Side-chain swaps in a minibinder against a HAD family phosphatase

The target is a HAD family phosphatase from a Bryobacterales bacterium.

Target sequence: MTNSSPQALLFDFDGVLADTEPLHWRCWRDVLAPEGIDLDWEYYQRECIGLSEREFLLALGRRVEPARSLEELWPLYPLKKKQFADGATSGRVVSGETLECLKSIVKLPLAVVTSSVRQEIEPILLKDQVHDLMRTCVYGDEVPRLKPAPDPYRIAMERLGVTEAVVFEDSEAGMTSARAAGCRVVQVGHPSELPELVRGVLAGMG

Starting binder: MSSSSRRRRGKSDLMVLVEDTLDDIGSELMYAAYKLLTELGRRGDREEAARIDKSIFDAWEEVYDRIRRLAEAA

Structure prediction before any mutation:
């Protein structure tokens, strides 16, 4: 009788299933070190997260001595992109704790809903053994409109055949998208919080 | 690449996609130009090679700005 118990759990990738910012920092650190630029994690974390790569290089170039122009720094970005791709496929991106949490959910279908393109994310999901736990994965390149439009979460629910879902999201655009699709939203501050948040949702189902 | 999955405060998903796409294209262009023109300058006229490299950067920046404005109007 009751109630609006969820019929599925839907997960964003970045900031929810995985934290990729330390990998982004390590890649930039390693590319910048031969250029004589020391990129420490505290500065990166405080000032650089949330910037586009162009904005990051502009800010970094003004900070270093002697100052460097975007023109000078731009050629480093393809090197950083390669370092990131190699790192993302050579080690675990989704933590073991998160993986064990997902494996413990046996009563509900699960899905990933990401703004990232399939080519970028699907290899990570397969390598880290997350893909097999998902009934479906919705990638940014297969939706008509990205978050904050409801399209990504509506497509996930249509594929699952459900009308009631809980979404785990970390971004305002993602939370707006999920609400517009009619989902209950749980905000995630960091991927390490996810197991406890999931357990809270499951316990509330009674 | 991986940048489209990262959080950008104060920007629409369309603007993030446009900027990331343009940054990917522009960085590859500048990297190739830098490698080619450095080698040509080493073999010949370093000053002319540097001027060409700057001209390519300036031209790309103009195209970048125009495309970004087109996206803002959408």
């Amino acid at each position: 009788m009751t109630n609006s118990s969820p019929q599925a759990l839907l997960f964003d990738f970045d900031g929810v299933l995985a934290d990729t910012e330390p990998l982004h920092w390590r890649c930039w650190r390693d590319v910048l070190a031969p250029e004589g630029i020391d990129l420490d994690w505290e500065y990166y974390q405080r000032e650089c997260i949330g910037l586009s790569e162009r904005e990051f290089l502009l800010a970094l170039g003004r900070r270093v001595e002697p100052a460097r122009s975007l023109e000078e720094l731009w050629p480093l970005y393809p090197l950083k992109k390669k370092q990131f791709a190699d790192g993302a496929t050579s080690g675990r991106v989704v933590s073991g704790e998160t993986l064990e949490c997902l494996k413990s959910i046996v009563k509900l279908p699960l899905a990933v809903v990401t703004s990232s393109v399939r080519q970028e994310i699907e290899p990570i999901l397969l390598k880290d053994q997350v893909h097999d736990l998902m009934r479906t994965c919705v990638y940014g390149d297969e939706v008509p409109r990205l978050k904050p439009a409801p399209d990504p979460y509506r497509i996930a629910m249509e594929r699952l055949g459900v009308t009631e879902a809980v979404v785990f999201e970390d971004s305002e655009a993602g939370m707006t998208s999920a609400r517009a699709a009619g989902c209950r939203v749980v905000q995630v501050g960091h991927p390490s919080e996810l197991p406890e948040l999931v357990r809270g949702v499951l316990a509330g189902m009674g | 690449m991986s940048s489209s999955s990262r959080r950008r405060r104060g920007k629409s998903d369309l603007m993030v996609l446009v900027e990331d796409t343009l940054d990917d294209i522009g960085s590859e262009l500048m990297y190739a130009a830098y490698k080619l023109l450095t080698e040509l300058g080493r073999r010949g006229d370093r000053e002319e090679a540097a001027r060409i490299d700057k001209s390519i950067f300036d031209a790309w920046e103009e195209v970048y700005d125009r495309i970004r404005r087109l996206a803002e109007a959408a």

Every structure and every effect on binding described here comes from computation, not from experiment.

1. The reference, meaning the best design so far, begins as the starting binder. Its loop residue Arg6 forms salt bridges with the target's Glu21 and Glu53 and hydrogen bonds with His24 and Tyr44, while Asp23, in its first helix, rests on the target's Trp74. What follows from swapping Arg6 to Tyr and Asp23 to Ile? Prediction: The variant is predicted to bind worse and is set aside. Tyr6 lies against the target's Asp170, and Ile23 against Arg54 and Tyr77. Losing the arginine's polar network is a likely cost, though the swaps cannot be judged separately.

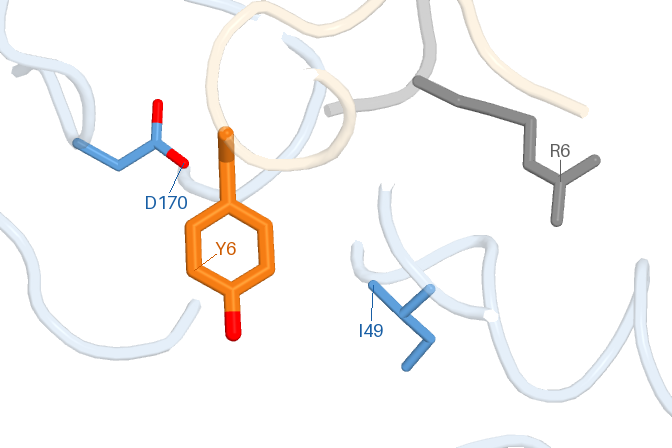
Arg6 to Tyr near the target's Ile49 and Asp170, with the old binder laid onto the new pose, the old side chain gray, the new one orange and target residues blue. Dashes in these pictures mark polar contacts in a single prediction; the text follows the consensus of the predictions, so the two can differ.

2. Phe57, in the binder's second helix, packs against the target's Leu70, Glu71 and Trp74. What does Phe57 to Ile do? Prediction: The variant is predicted to bind more weakly, so Phe57 stays. The model cannot place this binder reliably. A shorter, branched side chain may cover the patch less well than a flat ring.

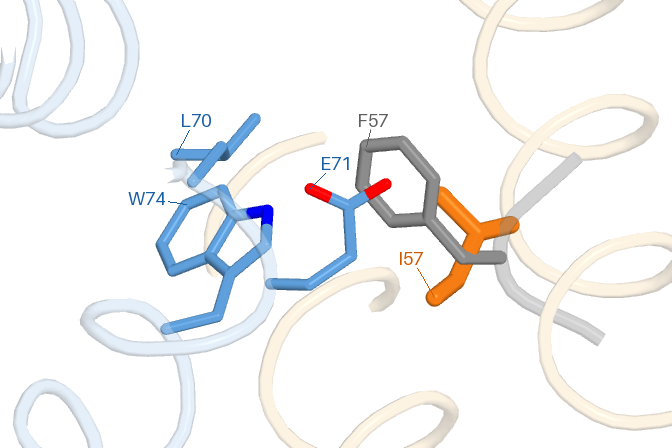
Phe57 to Ile, with the target's Leu70, Glu71 and Trp74.

3. The binder's Arg8 lies along the target's loop at Leu51 and Ser52. How does Arg8 to Ser fare? Prediction: This variant is predicted to bind far worse and is dropped. Its position on the target is uncertain, but serine may be too small to supply useful packing.

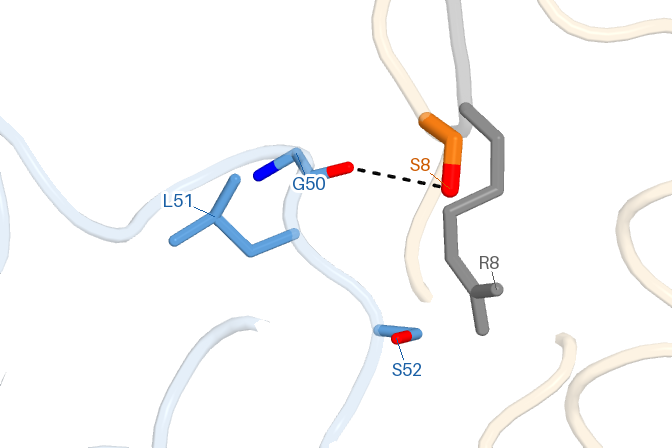
Arg8 to Ser, with the target's Gly50, Leu51 and Ser52.

4. What if the binder's Phe57, lying against the target's Leu70, Glu71 and Trp74, is swapped to Met? Prediction: Weaker binding is predicted, and the reference stands. No dependable pose emerges. Methionine is hydrophobic but flexible, which suggests that the ring's shape matters as well as its nonpolar surface.

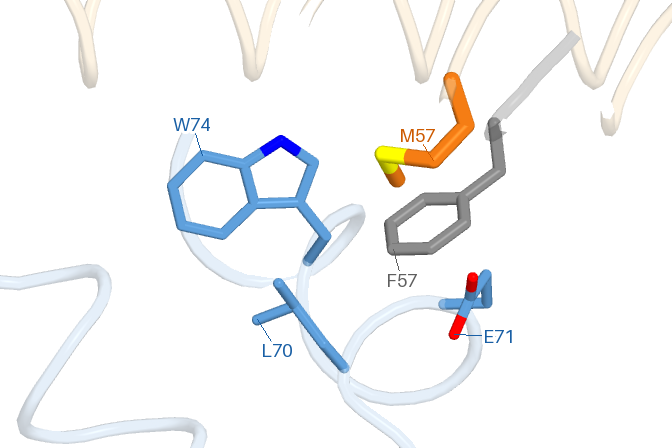
Phe57 to Met, with the target's Leu70, Glu71 and Trp74.

5. Lys11, in the binder's loop, forms a salt bridge with the target's Glu55. What is the effect of Lys11 to Gln? Prediction: The variant is predicted to bind worse, so Lys11 remains. The model settles on no clear arrangement. Glutamine can donate hydrogen bonds but carries no charge, and the missing attraction to Glu55 is a plausible cause.

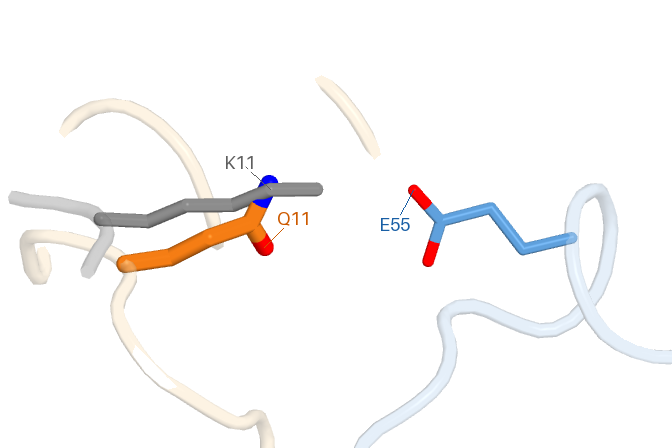
Lys11 to Gln, with the target's Glu55.

6. The binder's Asp13, in the first helix, touches the target's Lys147, and its Glu61, in the second, forms a salt bridge with the target's Arg54. What comes of Asp13 to Arg with Glu61 to Leu? Prediction: The pair is predicted to bind much more weakly and is discarded. The pose is unreliable. One swap puts positive charge near a lysine and the other removes an arginine's acidic partner, so either or both could be responsible.

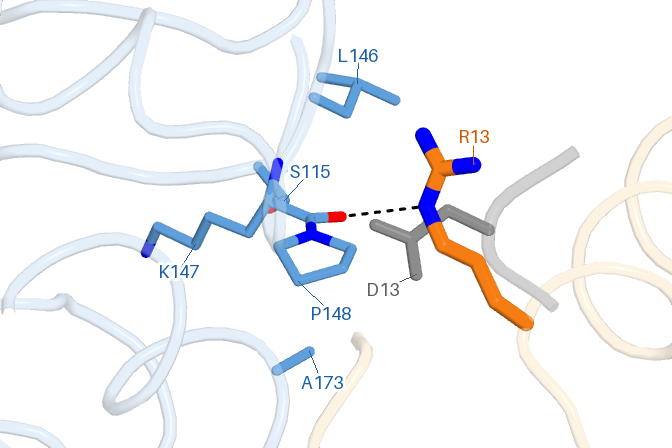
Asp13 to Arg, with the target's Ser115, Leu146, Lys147, Pro148 and Ala173.

7. The binder's Lys11 pairs with the target's Glu55, and its Asp23 rests on the target's Trp74. How do Lys11 to Arg and Asp23 to Glu compare? Prediction: Predicted binding is about the same, and neither swap is kept. Arg11 preserves the salt bridge. The longer Glu23 still touches Trp74 and hydrogen bonds to the target's Ser52 and the backbone of Glu53 and Arg54. The binder's Asp24 loses a hydrogen bond to the target's Tyr77, which may offset those gains.

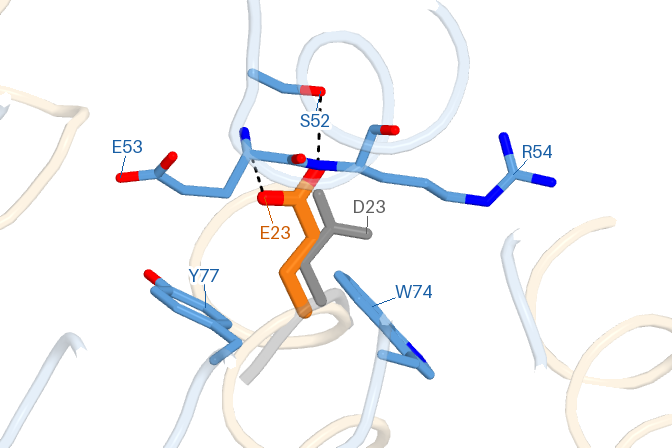
Asp23 to Glu, with the target's Ser52, Glu53, Arg54, Trp74 and Tyr77.

8. What happens with Phe57 to Gly, where the binder meets the target's Leu70, Glu71 and Trp74? Prediction: The variant is predicted to bind worse and is not kept. Its placement is doubtful. Glycine offers no side chain and tends to loosen helices, but since Ile and Met also fall short, the missing ring is the simplest shared explanation.

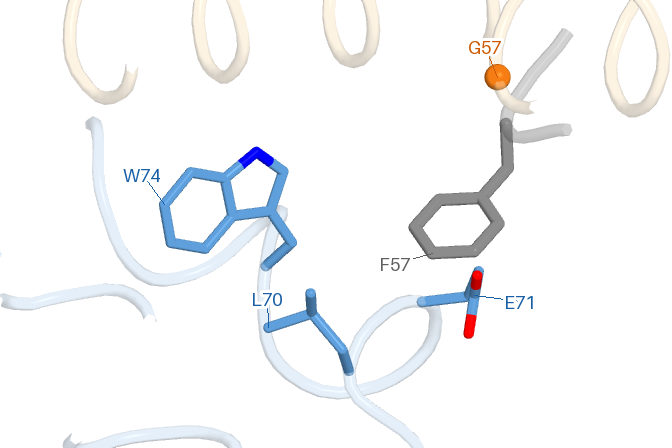
Phe57 to Gly, with the target's Leu70, Glu71 and Trp74.

9. In the binder's first helix, Leu17 has no consistent partner, and Tyr31 packs on the target's Pro75 and Pro78. What results from Leu17 to Arg with Tyr31 to Leu? Prediction: This variant is predicted to bind more tightly and becomes the reference. Arg17 hydrogen bonds to the backbone of the target's Gly140 and lies against Leu146, while Leu31 keeps the proline contacts. The binder's Asp13 also meets the target's Ser115. Arginine's reach may help, and leucine suits nonpolar proline rings, but the credit cannot be divided.

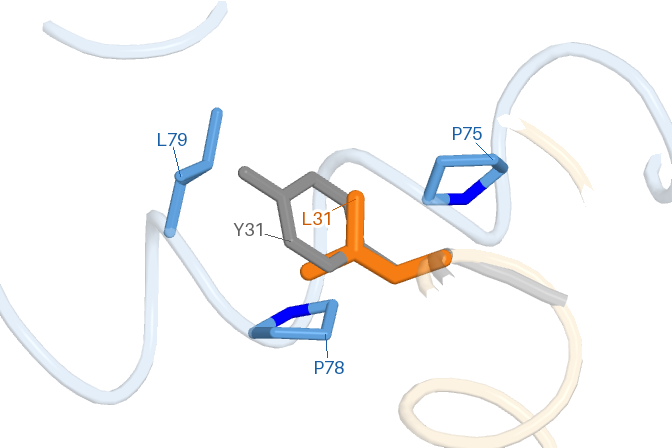
Tyr31 to Leu, with the target's Pro75, Pro78 and Leu79.

10. Asp53, in the binder's second helix, sits near the like-charged Glu71 of the target. What does Asp53 to Glu change? Prediction: Better binding is predicted, and this variant takes over as the reference. The like charges remain close, and the binder's distant Ser5 now packs on the target's Ser116. The local contacts do not explain the gain, though glutamate's greater preference for helices may contribute.

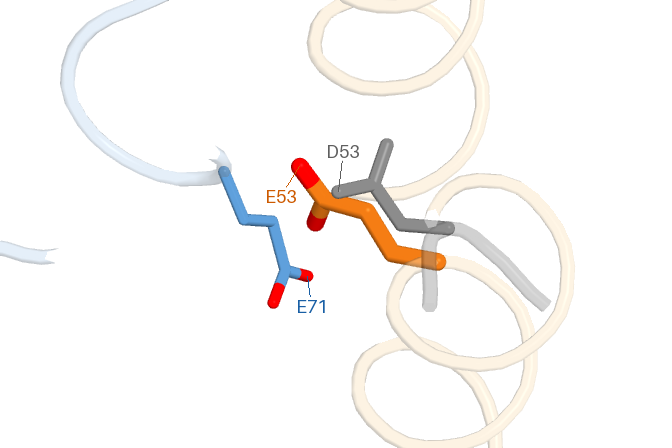
Asp53 to Glu, with the target's Glu71.

11. The binder's Arg17 reaches the target's Gly140 backbone and Leu146. How does Arg17 to Tyr turn out? Prediction: The variant is predicted to bind more weakly, so Arg17 stays. Tyr17 finds no lasting partner, and the binder's Ser5, Asp13 and Asp24 lose packing on the target's Ser116, Ser115 and Lys81, respectively. Like the earlier leucine, tyrosine seems to lack the flexible reach this site favors.

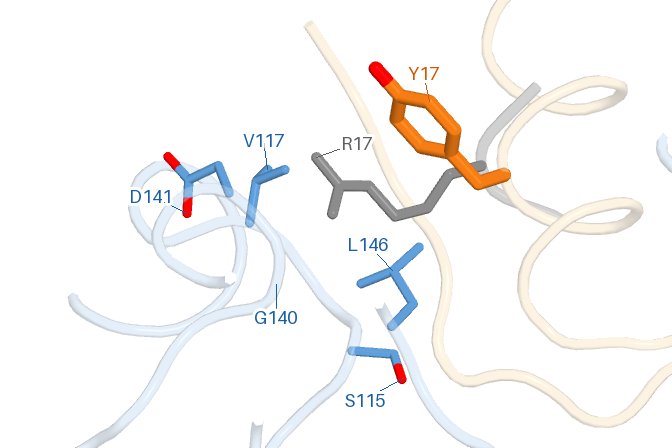
Arg17 to Tyr, with the target's Ser115, Val117, Gly140, Asp141 and Leu146.

12. The binder's loop residue Arg9 only grazes the target's Gly50, while Glu28, in its first helix, packs on the target's Pro78 and forms a salt bridge with Lys81. What about Arg9 to Met with Glu28 to Leu? Prediction: The variant is predicted to bind about as well, leaving the reference in place. Met9 stays at the margin, and Leu28 keeps Pro78 but gives up the salt bridge. The binder's Arg8 gains packing on the target's Gly50, and Arg17 a hydrogen bond to the Ser115 backbone, perhaps compensating.

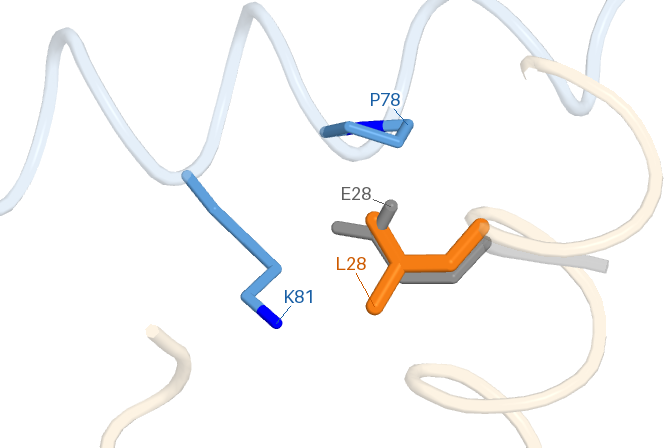
Glu28 to Leu, with the target's Pro78 and Lys81.

13. The binder's Arg8 packs on the target's Leu51 and Ser52. What follows from Arg8 to Leu? Prediction: Little changes in predicted binding, and Arg8 is retained. The pose shifts, leaving Leu8 just brushing the target's Asp170. The binder's Arg6 loses its bonds to the target's Glu21 and His24, while Met1 settles against Tyr44, Cys48 and Leu51. Leucine may permit an alternative fit that serine does not, so charge here appears dispensable.

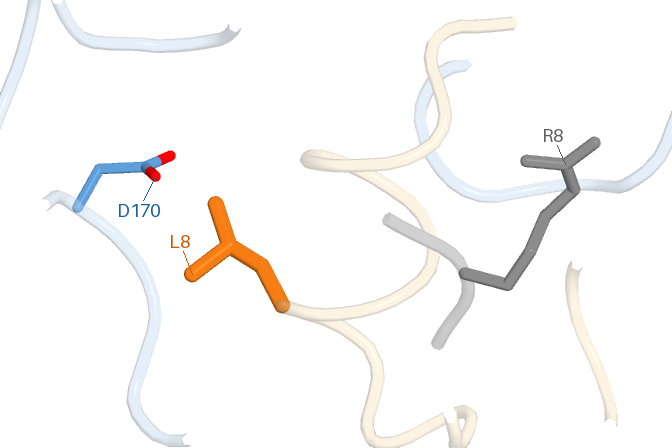
Arg8 to Leu near the target's Asp170, with the old binder laid onto the new pose.

14. Ser3, in the binder's loop, makes only glancing contact with the target's His24, Glu53, Tyr77 and Glu120. What does Ser3 to Ile do? Prediction: Binding is predicted to be roughly unchanged, and the swap is not adopted. Ile3 nestles against the target's Thr20, Phe84 and Ile121, and the binder's Met1 reaches the target's Glu120. Why this added packing brings no gain is unclear.

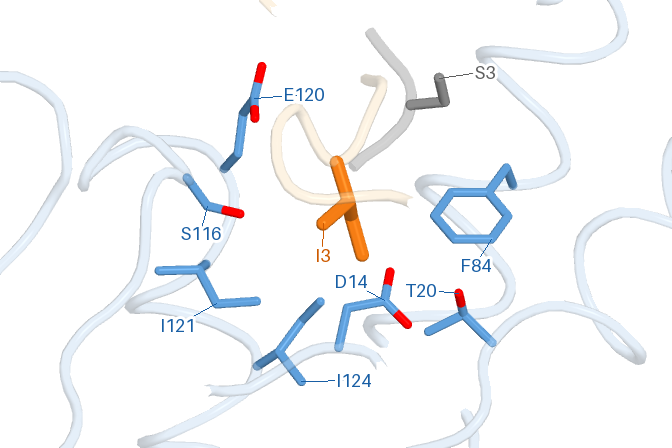
Ser3 to Ile, with the target's Thr20, Phe84 and Ile121 among the surrounding residues.

15. The binder's Arg7 lightly touches the target's Gly50 and Asp170, and its Lys11 pairs with the target's Glu55. How do Arg7 to Asn and Lys11 to Leu fare together? Prediction: The variant is predicted to bind far more weakly and is dropped. Asn7 skims Gly50, and Leu11 holds no steady contact. The lost salt bridge probably matters, as with Gln11, though removing Arg7's charge near an acidic surface may add to the cost.

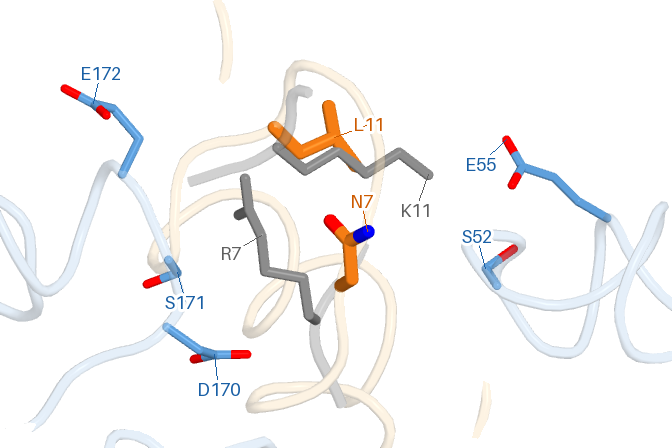
Arg7 to Asn and Lys11 to Leu, with the target's Ser52, Glu55, Asp170, Ser171 and Glu172.

16. Gly26, in the binder's first helix, scarcely reaches the target's Trp74. What is the effect of Gly26 to Ala? Prediction: The variant is predicted to bind better and becomes the reference. Ala26 packs on Trp74, and the binder's Ser5 and Asp23 gain hydrogen bonds to the target's Asp14 and Glu53 backbone, respectively. The binder's Asp13 loses the target's Ser115, and Arg17 loses Gly140. The added methyl group probably fills a small gap and steadies the helix.

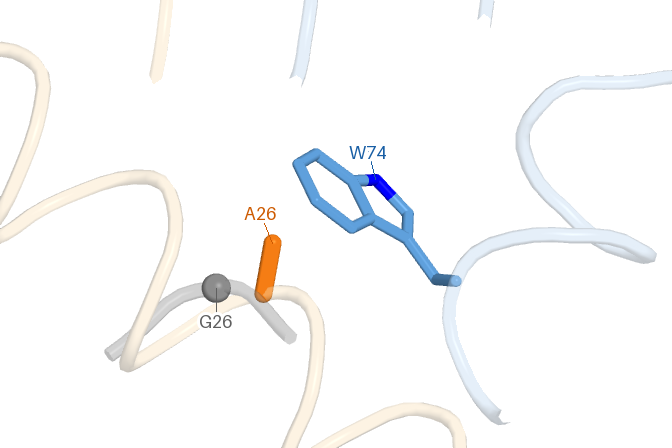
Gly26 to Ala, with the target's Trp74.

17. The binder's Lys11 still forms its salt bridge with the target's Glu55. What does Lys11 to Arg do alone? Prediction: The variant is predicted to bind about equally well, so Lys11 stays. Arg11 keeps the salt bridge, while the binder's Glu19 loses both its packing on the target's Ser52 and its unfavorable closeness to Glu55. Positive charge seems to matter more here than which residue supplies it.

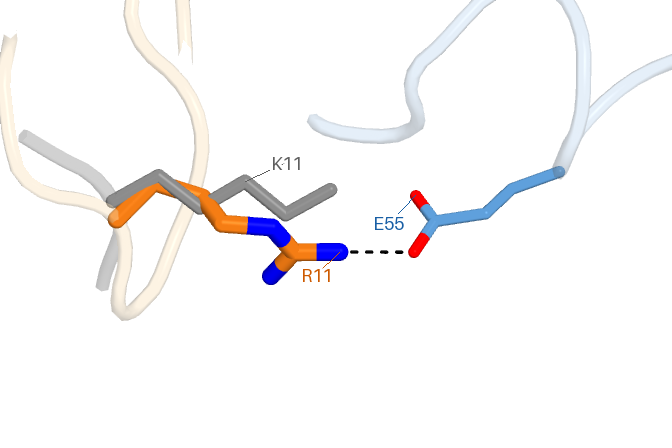
Lys11 to Arg, with the target's Glu55.

The best design is variant 16, which carries Leu17 to Arg, Gly26 to Ala, Tyr31 to Leu and Asp53 to Glu. It is predicted to bind far more tightly than the starting binder, and its interface is modelled with confidence.

Final binder: MSSSSRRRRGKSDLMVRVEDTLDDIASELMLAAYKLLTELGRRGDREEAARIEKSIFDAWEEVYDRIRRLAEAA

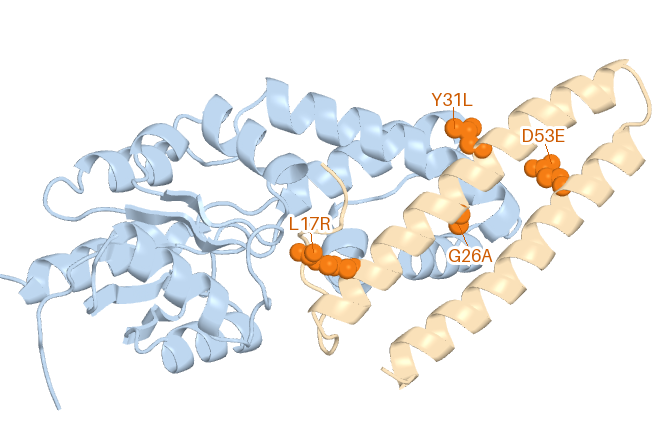
The whole final complex, with the target pale blue, the binder pale orange and the side chains that differ from the start as orange spheres.

Against this target, the predictions favor close packing around its Trp74, Pro75 and Pro78. On the binder, that means an aromatic ring at position 57, alanine rather than glycine at 26, and nonpolar side chains at 30 and 31, although Leu31 is never tested alone. Glutamate is favored over aspartate at binder position 53, for reasons the contacts leave open.

The predictions also favor Lys or Arg at binder position 11, facing the target's Glu55, and a long, flexible arginine at 17, beside the target's Leu146. The binder's Arg6, bridging the target's Glu21 and Glu53, and its Asp13 and Glu61, near the target's Lys147 and Arg54, appear worth keeping, though the evidence comes only from paired swaps. The changes to avoid are removing the ring at 57, neutralizing 11, placing tyrosine at 17 and shrinking 8 to serine. Extra contacts alone, as with Ile3, need not improve predicted binding.